The binder, an antibody Fv, covers a patch of helix, strand and loop on a DUF4177 domain-containing protein from Bacillota. On this surface, lysines and acidic side chains lie among aromatic rings.

Target: MIWQYKVFSVEHFLNSDKDLTMEEKLNKYGADGWELVGVLEKPSTGLGNPPEALDRESIVFKKAIKS

Starting design: VH: EVQLLESGGGLVQPGGSLRLSCAASGFTVNEYAMSWVRQAPGKGLEWVSAIIHRRGRTYYADSVKGRFTISRDNSKNTLYLQMNSLRDEDTAVYYCAKDRTEFTIRAFGDWGQGTLVTVSS VL: DIQMTQSPSSLSASVGDRVTITCQASQDIVTDLNWYQQRPGKAPKLLIFESSMRHTGVPSRFSGSGSGTDFTFTISSLQPEDIATYYCQQDFGRSLTFGQGTKLEIK

This is the structural model for those sequences.
């Protein structure tokens, strides 16, 4: 099984297609076989700087392209 | 086989109205996202309007909001574009397009031949 | 609105050449980019969707790649019937927008 991933920042995803409901946005990508994996949240680091790879929240989809 | 046939184009004065029709065959028009896309003579492509499957929700480019109305008649398997308050810049070939997906506006997989609308005084 | 800028605006190439056209988006559109061919006097035809997926019936000499803001469309071996204008189009935003087009001619 080979997975292809599509990743948005949450802010970027919410600002796309502002006239669509959240369900409609998810179905936009689901129609092409993208399954929502989840949200990678910005870590809470108290007084420290967050990791550069996770400087903002991300929404992640996956699609199977080969088994 | 998907086929789309536009009609209703012609010459009209500024401020006038025109209704375009797109007769569809090979699929049911209310089951897919359908769009109108236009092309001014010698220019590129511009998306105009869409109607989404399911709820029949409609979308418009800012350049046509309030003047154009997209609709469909499921008994005739036909998409319409009512164009009011026409302007010189609305002169274009108007294409009817079927989205490649069933219920979102993504990419236009099937196109009609186009119908010419000319707005001139 | 998301602006799409194509390069070059026109080009000439010989049969058998490899042809490359680029498209740049004014903001990150992930892979929500499609490519169309419009032969003279004809309606556009969808070639590539989702940046790199060939639409049904499209010859394998046509390909696409890229993500984010920079996208590439390639014809691996130009054929005489490929005389056309090529358009990119984004479907990330509320309003679907097209690039200005690239006119391809055969020498």
């Amino acid at each position: 099984m080979i997975w292809q991933y599509k990743v948005f920042s949450v802010e970027h995803f919410l600002n796309s297609d502002k006239d669509l409901t959240m369900e409609e946005k998810l179905n936009k990508y689901g129609a092409d076989g993208w399954e929502l994996v989840g949200v990678l949240e910005k870590p809470s680091t108290g007084l420290g700087n967050p990791p550069e790879a996770l400087d903002r929240e991300s929404i992640v989809f996956k699609k199977a392209i080969k088994s | 086989e998907v086929q789309l046939l536009e009609s209703g184009g012609g010459l009209v004065q500024p401020g006038g109205s025109l209704r375009l029709s797109c007769a569809a065959s090979g699929f049911t028009v209310n089951e897919y996202a359908m769009s109108w896309v236009r092309q001014a003579p010698g220019k590129g492509l511009e998306w105009v309007s869409a109607i989404i499957h399911r709820r029949g929700r409609t979308y418009y480019a800012d350049s046509v909001k309030g003047r154009f109305t997209i609709s469909r008649d499921n008994s005739k398997n036909t998409l319409y574009l009512q164009m009011n308050s026409l302007r010189d810049e609305d002169t274009a070939v108007y294409y009817c397009a079927k989205d490649r997906t069933e219920f979102t506006i993504r990419a236009f997989g099937d196109w009609g031949q186009g119908t010419l609308v000319t707005v001139s005084s | 609105d998301i602006q799409m800028t194509q390069s070059p605006s026109s080009l000439s190439a010989s049969v058998g050449d490899r042809v490359t056209i680029t498209c740049q988006a004014s903001q990150d559109i992930v892979t929500d980019l499609n490519w169309y061919q419009q032969r003279p006097g004809k309606a556009p035809k969808l070639l590539i969707f989702e940046s790199s997926m060939r639409h049904t019936g499209v010859p394998s000499r046509f390909s696409g790649s890229g993500s984010g803001t920079d996208f590439t469309f390639t014809i691996s071996s130009l054929q005489p019937e490929d005389i056309a204008t090529y358009y990119c189009q984004q479907d990330f935003g509320r309003s679907l927008t097209f690039g200005q087009g690239t006119k391809l001619e055969i020498k």

Binder residues are marked VH or VL, and unmarked residues belong to the target. Numbering runs sequentially along each chain. Every structure and outcome here comes from a computer prediction of the interface, with nothing measured. Each mutant is compared with the reference, the best design so far, which is initially the starting design.

Q: What happens on changing VL valine 30 to lysine?

A: The replacement is predicted to impair binding. VL Val30, in CDR-L1, rests against Lys6 and Phe8, and the mutant cannot be placed reliably on the target. A positive charge beside Lys6 is a plausible cause.

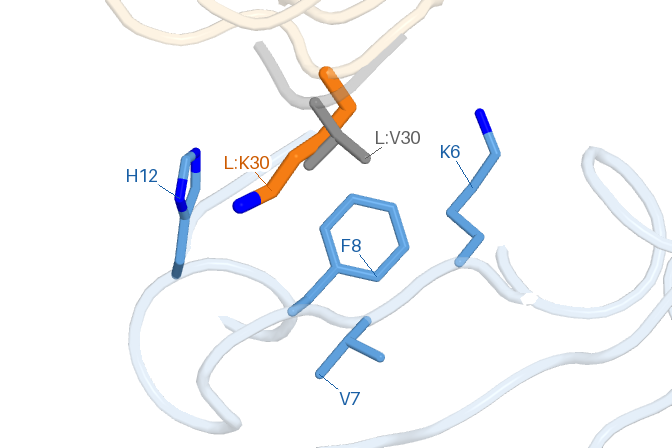
VL valine 30 to lysine, with the old side chain gray, the new one orange, and target residues including Lys6 and Phe8 blue. These views use one predicted model apiece and draw its polar contacts as dashes; the text counts only contacts that most of the models share.

Q: What about VL aspartate 28 to isoleucine with VL threonine 31 to valine?

A: The modelled interface deteriorates. In the reference, these CDR-L1 residues hydrogen-bond to His12 and Lys6 respectively, the first through its backbone. Valine lacks threonine's hydroxyl, but the new arrangement is uncertain and neither replacement can be singled out.

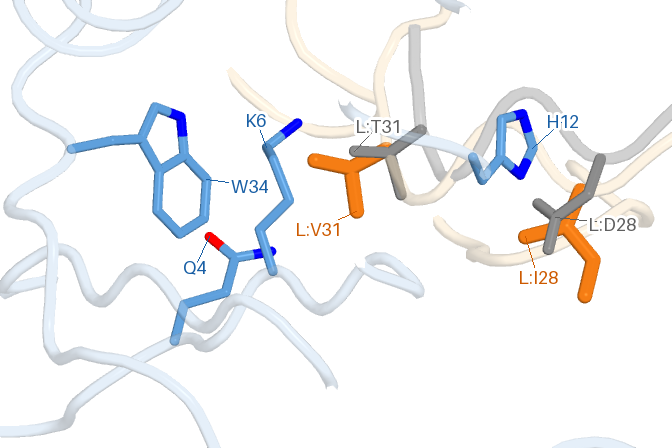
VL aspartate 28 to isoleucine and VL threonine 31 to valine, near Lys6 and His12.

Q: How does VH arginine 100 to glutamine fare alongside VH arginine 106 to isoleucine?

A: Predicted binding is impaired. Both CDR-H3 arginines form salt bridges with the target's helical Asp32. No dependable model of the mutant complex emerges, perhaps because neutral side chains cannot supply that charge pairing.

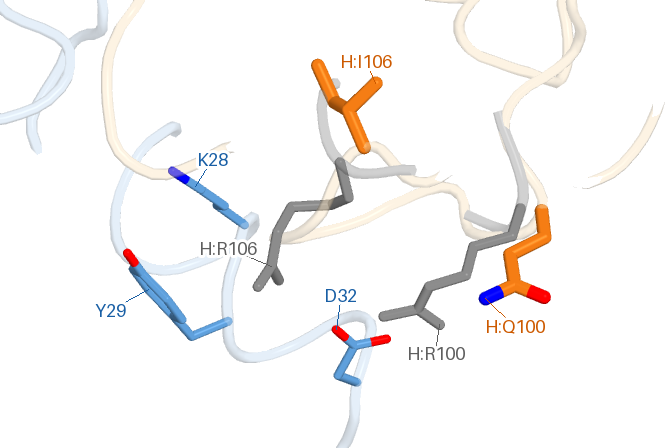
VH arginine 100 to glutamine and VH arginine 106 to isoleucine, overlaid on the reference pose near target Lys28 and Asp32.

Q: What follows from VL aspartate 28 to glycine plus VL phenylalanine 92 to methionine?

A: Together they are predicted to impair binding. VL Asp28 touches His12, while VL Phe92 in CDR-L3 lies against Phe8, His12 and Ser16. A looser loop or the missing ring could matter, although the mutant's contacts are too uncertain to tell.

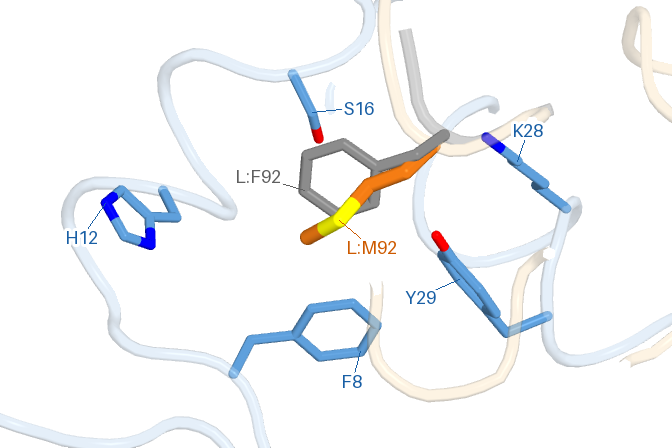
VL phenylalanine 92 to methionine, near Phe8, His12 and Ser16.

Q: And VH threonine 104 to glutamate with VH arginine 106 to tryptophan?

A: The modelled interface deteriorates. Both original residues contact Lys28, and the arginine also pairs with target Asp32. Lost charge pairing or added bulk may explain why the mutant finds no convincing placement.

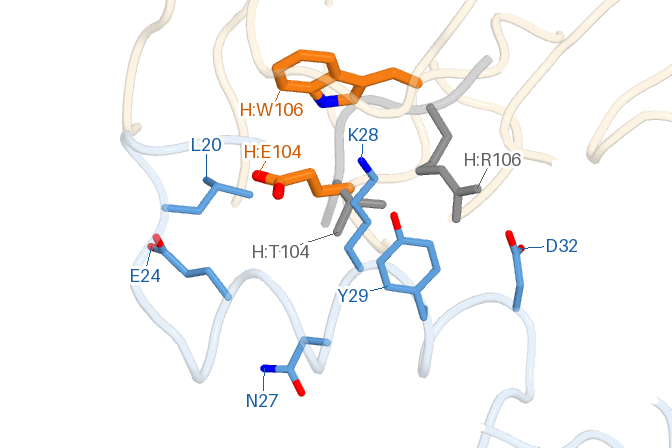
VH threonine 104 to glutamate and VH arginine 106 to tryptophan, overlaid on the reference pose near target Lys28 and Asp32.

Q: What does VH threonine 101 to valine do?

A: It is predicted to improve binding greatly, and this mutant becomes the reference. In CDR-H3, threonine only grazes target Ala31 and Asp32, whereas valine settles against the latter. A methyl in place of a hydroxyl may fit this helix better. Contacts also shift elsewhere: the VL Phe92 backbone gains a hydrogen bond to Lys28, while VH Arg55 loses its salt bridge with Glu24.

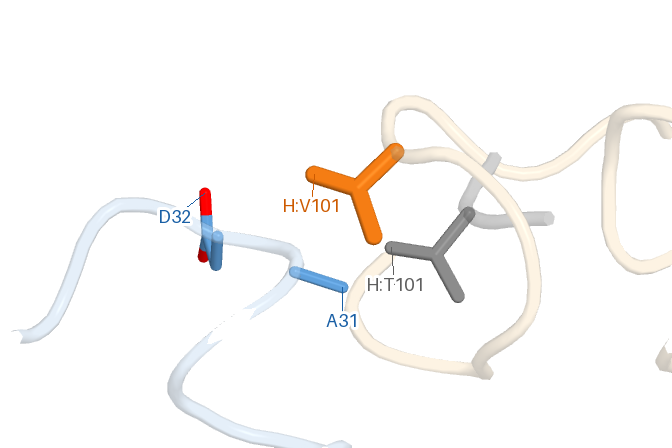
VH threonine 101 to valine, near target Ala31 and Asp32.

Q: What comes of VH arginine 106 to valine with VL glutamate 50 to tryptophan?

A: The modelled interface deteriorates sharply. VH Arg106 pairs with target Asp32, and VL Glu50 in CDR-L2 pairs with Lys6 while touching Trp34. The mutant's position is unresolved, but neither new side chain can form a salt bridge, which probably contributes.

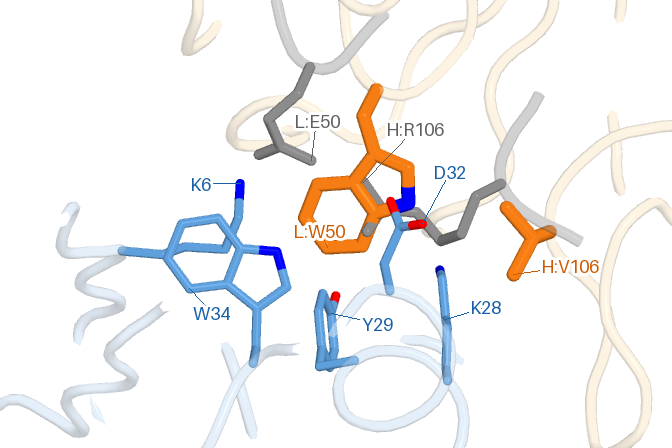
VH arginine 106 to valine and VL glutamate 50 to tryptophan, near target Lys6, Asp32 and Trp34.

Q: How does VH threonine 104 to valine fare?

A: Predicted binding is essentially unchanged, so the reference keeps threonine. Both side chains lie against Lys28 and Ala31, suggesting that their shared shape is enough in this setting.

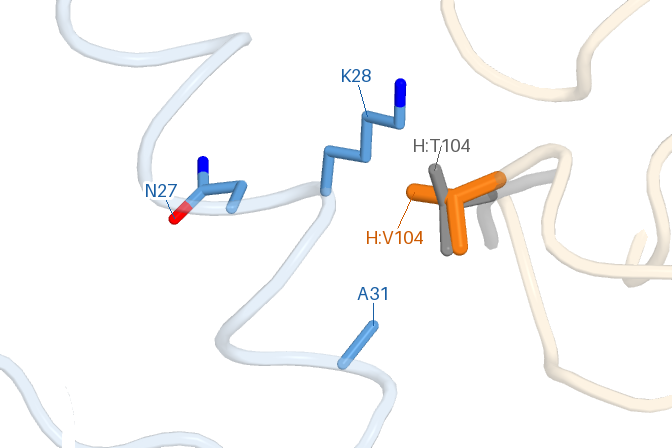
VH threonine 104 to valine, near Asn27, Lys28 and Ala31.

Q: What is the effect of VL aspartate 28 to threonine?

A: It is predicted to impair binding. Threonine still touches His12, but the backbone hydrogen bond disappears, as does the contact between VL Val30 and Lys6. Aspartate may help hold CDR-L1 in a suitable shape.

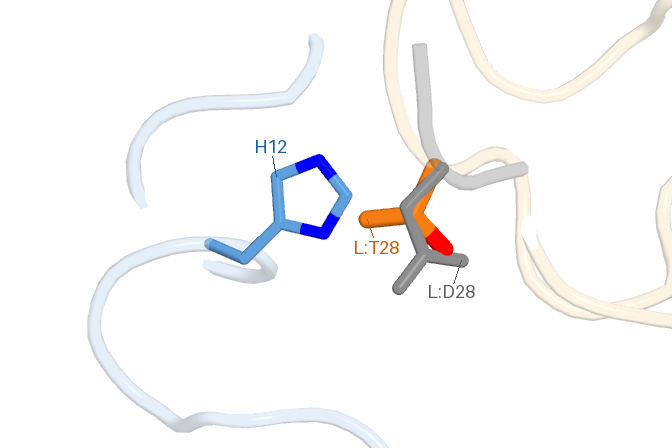
VL aspartate 28 to threonine, beside His12.

Q: And VL aspartate 28 to lysine?

A: Here too the modelled interface deteriorates. Lysine scarcely reaches His12 and the backbone bond is gone, again suggesting that this side chain influences how the loop sits.

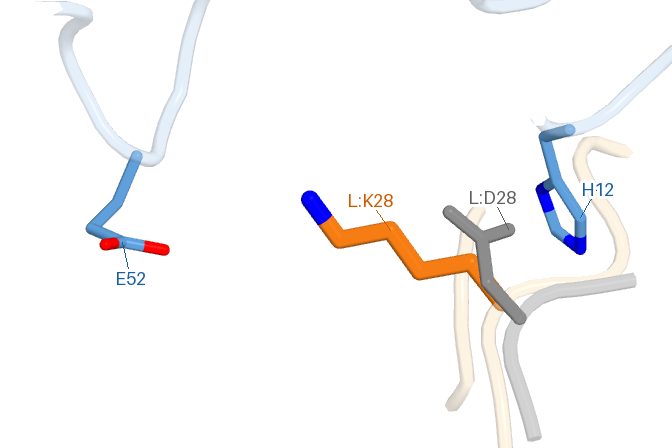
VL aspartate 28 to lysine, with His12 and Glu52.

Q: What happens with VH arginine 57 to lysine plus VH isoleucine 105 to leucine?

A: The modelled interface improves, and both replacements enter the reference. VH Lys57 in CDR-H2 keeps the salt bridge to Glu24, and VH Leu105, like isoleucine, only brushes Lys28. These unchanged contacts do not explain the gain. A new hydrogen bond from VH Thr104 to the Lys28 backbone might, though neither replacement can take sole credit.

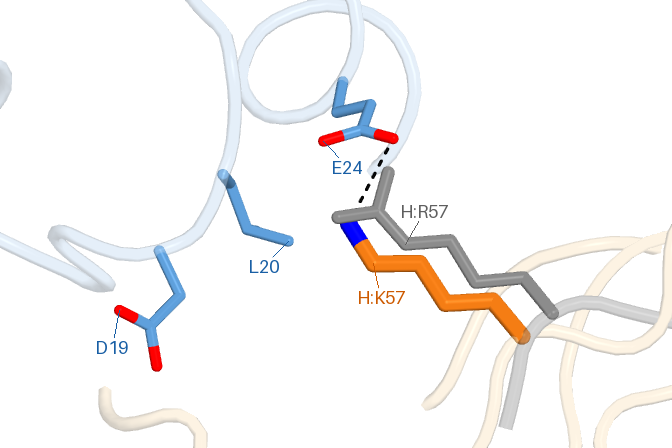
VH arginine 57 to lysine, near Asp19, Leu20 and Glu24.

Q: What about VL glycine 93 to asparagine with VL serine 95 to proline?

A: The pair is predicted to improve binding and is carried forward. Where glycine hardly meets the target loop, VL Asn93 hydrogen-bonds to the Asp17 backbone, and neighbouring VL Arg94 gains contact with Leu20. Neither serine nor proline contacts the target consistently, but proline may stiffen CDR-L3. Their separate contributions are unknown.

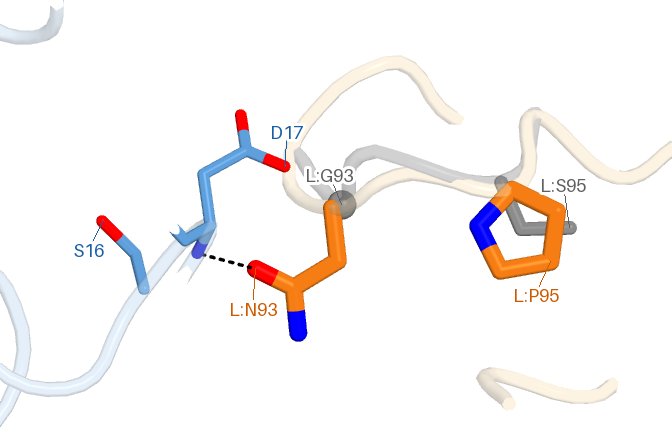
VL glycine 93 to asparagine and VL serine 95 to proline, with Ser16 and Asp17.

Q: How does VH threonine 104 to valine fare together with VL arginine 94 to threonine?

A: Predicted binding is severely impaired. VL Thr94 keeps the backbone bond to Asp17 but loses arginine's salt bridge there and its contact with Leu20. VH Val104 preserves packing but lacks the hydroxyl for bonding to the Lys28 backbone. Valine's earlier neutral result points toward the loss of arginine, but it predates that hydrogen bond, so both replacements may contribute.

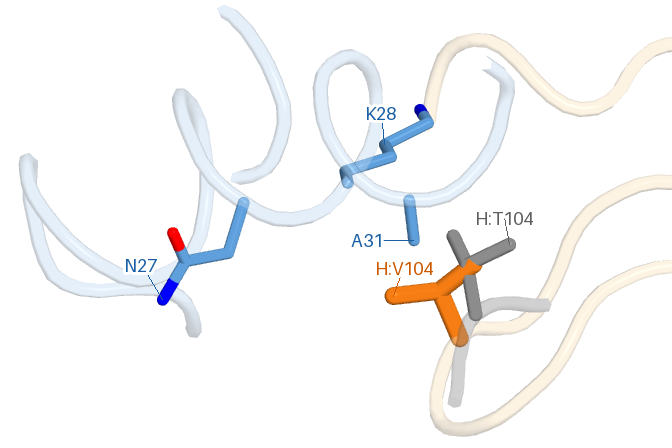
VH threonine 104 to valine, with Asn27, Lys28 and Ala31.

Q: What does VL phenylalanine 92 to lysine do?

A: The modelled interface deteriorates. Lysine still touches Phe8 and makes a hydrogen bond to Ser16, but gives up the contact with His12. A flat ring seems better suited to this aromatic patch than a flexible, charged chain.

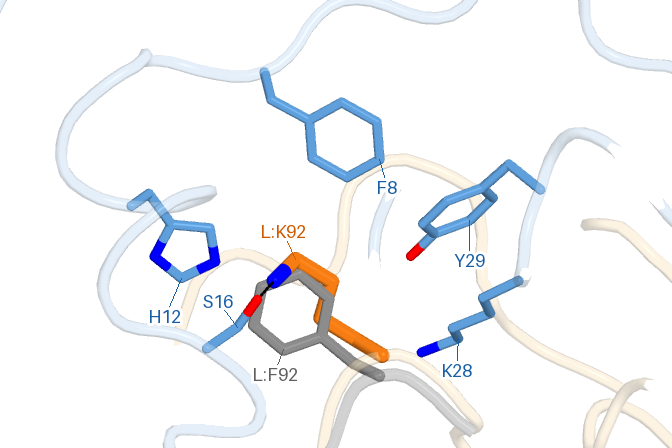
VL phenylalanine 92 to lysine, near Phe8, His12 and Ser16.

Q: What follows from VL aspartate 32 to asparagine with VL glutamate 50 to isoleucine?

A: This combination is predicted to impair binding greatly. Both salt bridges to Lys6 vanish, although VL Asn32 hydrogen-bonds to Lys6 and Tyr29, and VL Ile50 lies against Trp34 and Lys63. VH Thr104 also loses its hold on Lys28. Neutral contacts appear to be a poor substitute for charge pairing around Lys6.

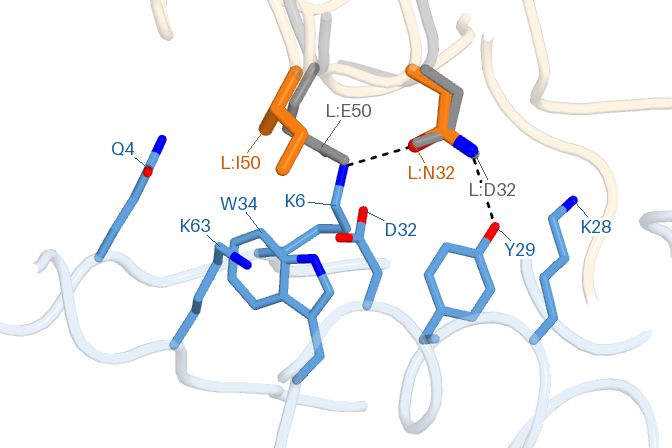
VL aspartate 32 to asparagine and VL glutamate 50 to isoleucine, near Lys6, Tyr29, Trp34 and Lys63.

Q: And VL aspartate 28 to glutamate with VL glutamate 50 to asparagine?

A: The modelled interface deteriorates. VL Glu28 preserves both contacts with His12, while VL Asn50 trades the Lys6 salt bridge for a hydrogen bond and leaves Trp34. That makes asparagine the likelier cause, though it is not tested alone.

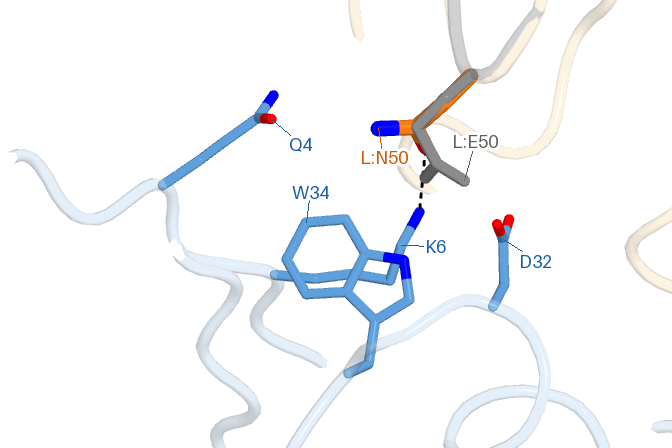
VL glutamate 50 to asparagine, near Lys6 and Trp34.

The best design overall carries VH Lys57, VH Val101, VH Leu105, VL Asn93 and VL Pro95. Its interface is modelled with confidence, and its predicted binding is greatly improved over the start.

Final design: VH: EVQLLESGGGLVQPGGSLRLSCAASGFTVNEYAMSWVRQAPGKGLEWVSAIIHRRGKTYYADSVKGRFTISRDNSKNTLYLQMNSLRDEDTAVYYCAKDRVEFTLRAFGDWGQGTLVTVSS VL: DIQMTQSPSSLSASVGDRVTITCQASQDIVTDLNWYQQRPGKAPKLLIFESSMRHTGVPSRFSGSGSGTDFTFTISSLQPEDIATYYCQQDFNRPLTFGQGTKLEIK

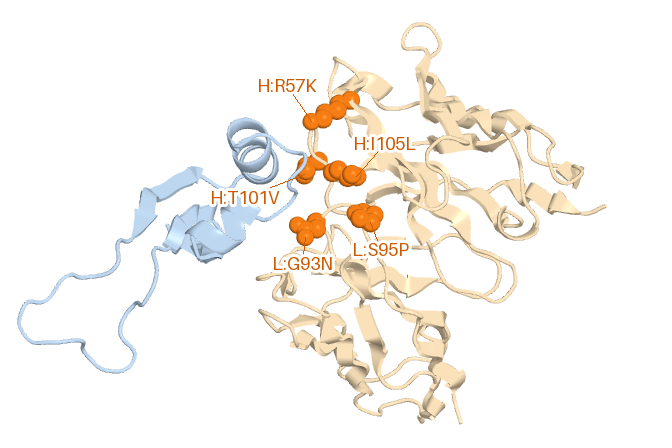
The whole final complex, with the target pale blue, the binder pale orange, and side chains that differ from the start as orange spheres.

Against this target, the predictions favor matched charges: acidic VL Asp32 and VL Glu50 around Lys6, VH Arg100 and VH Arg106 at target Asp32, a basic residue at VH 57 for Glu24, and VL Arg94 at Asp17. Between these, they favor an aromatic ring at VL 92 against Phe8 and His12, and small nonpolar side chains at VH 101 and VL 30. The preferred design also makes hydrogen bonds to the target backbone through VH Thr104 and VL Asn93, and keeps aspartate at VL 28, whose backbone bonds to His12. The predictions argue against lysine at VL 28, VL 30 or VL 92, and against combinations that strip the charged partners from target Lys6, Asp17 or Asp32.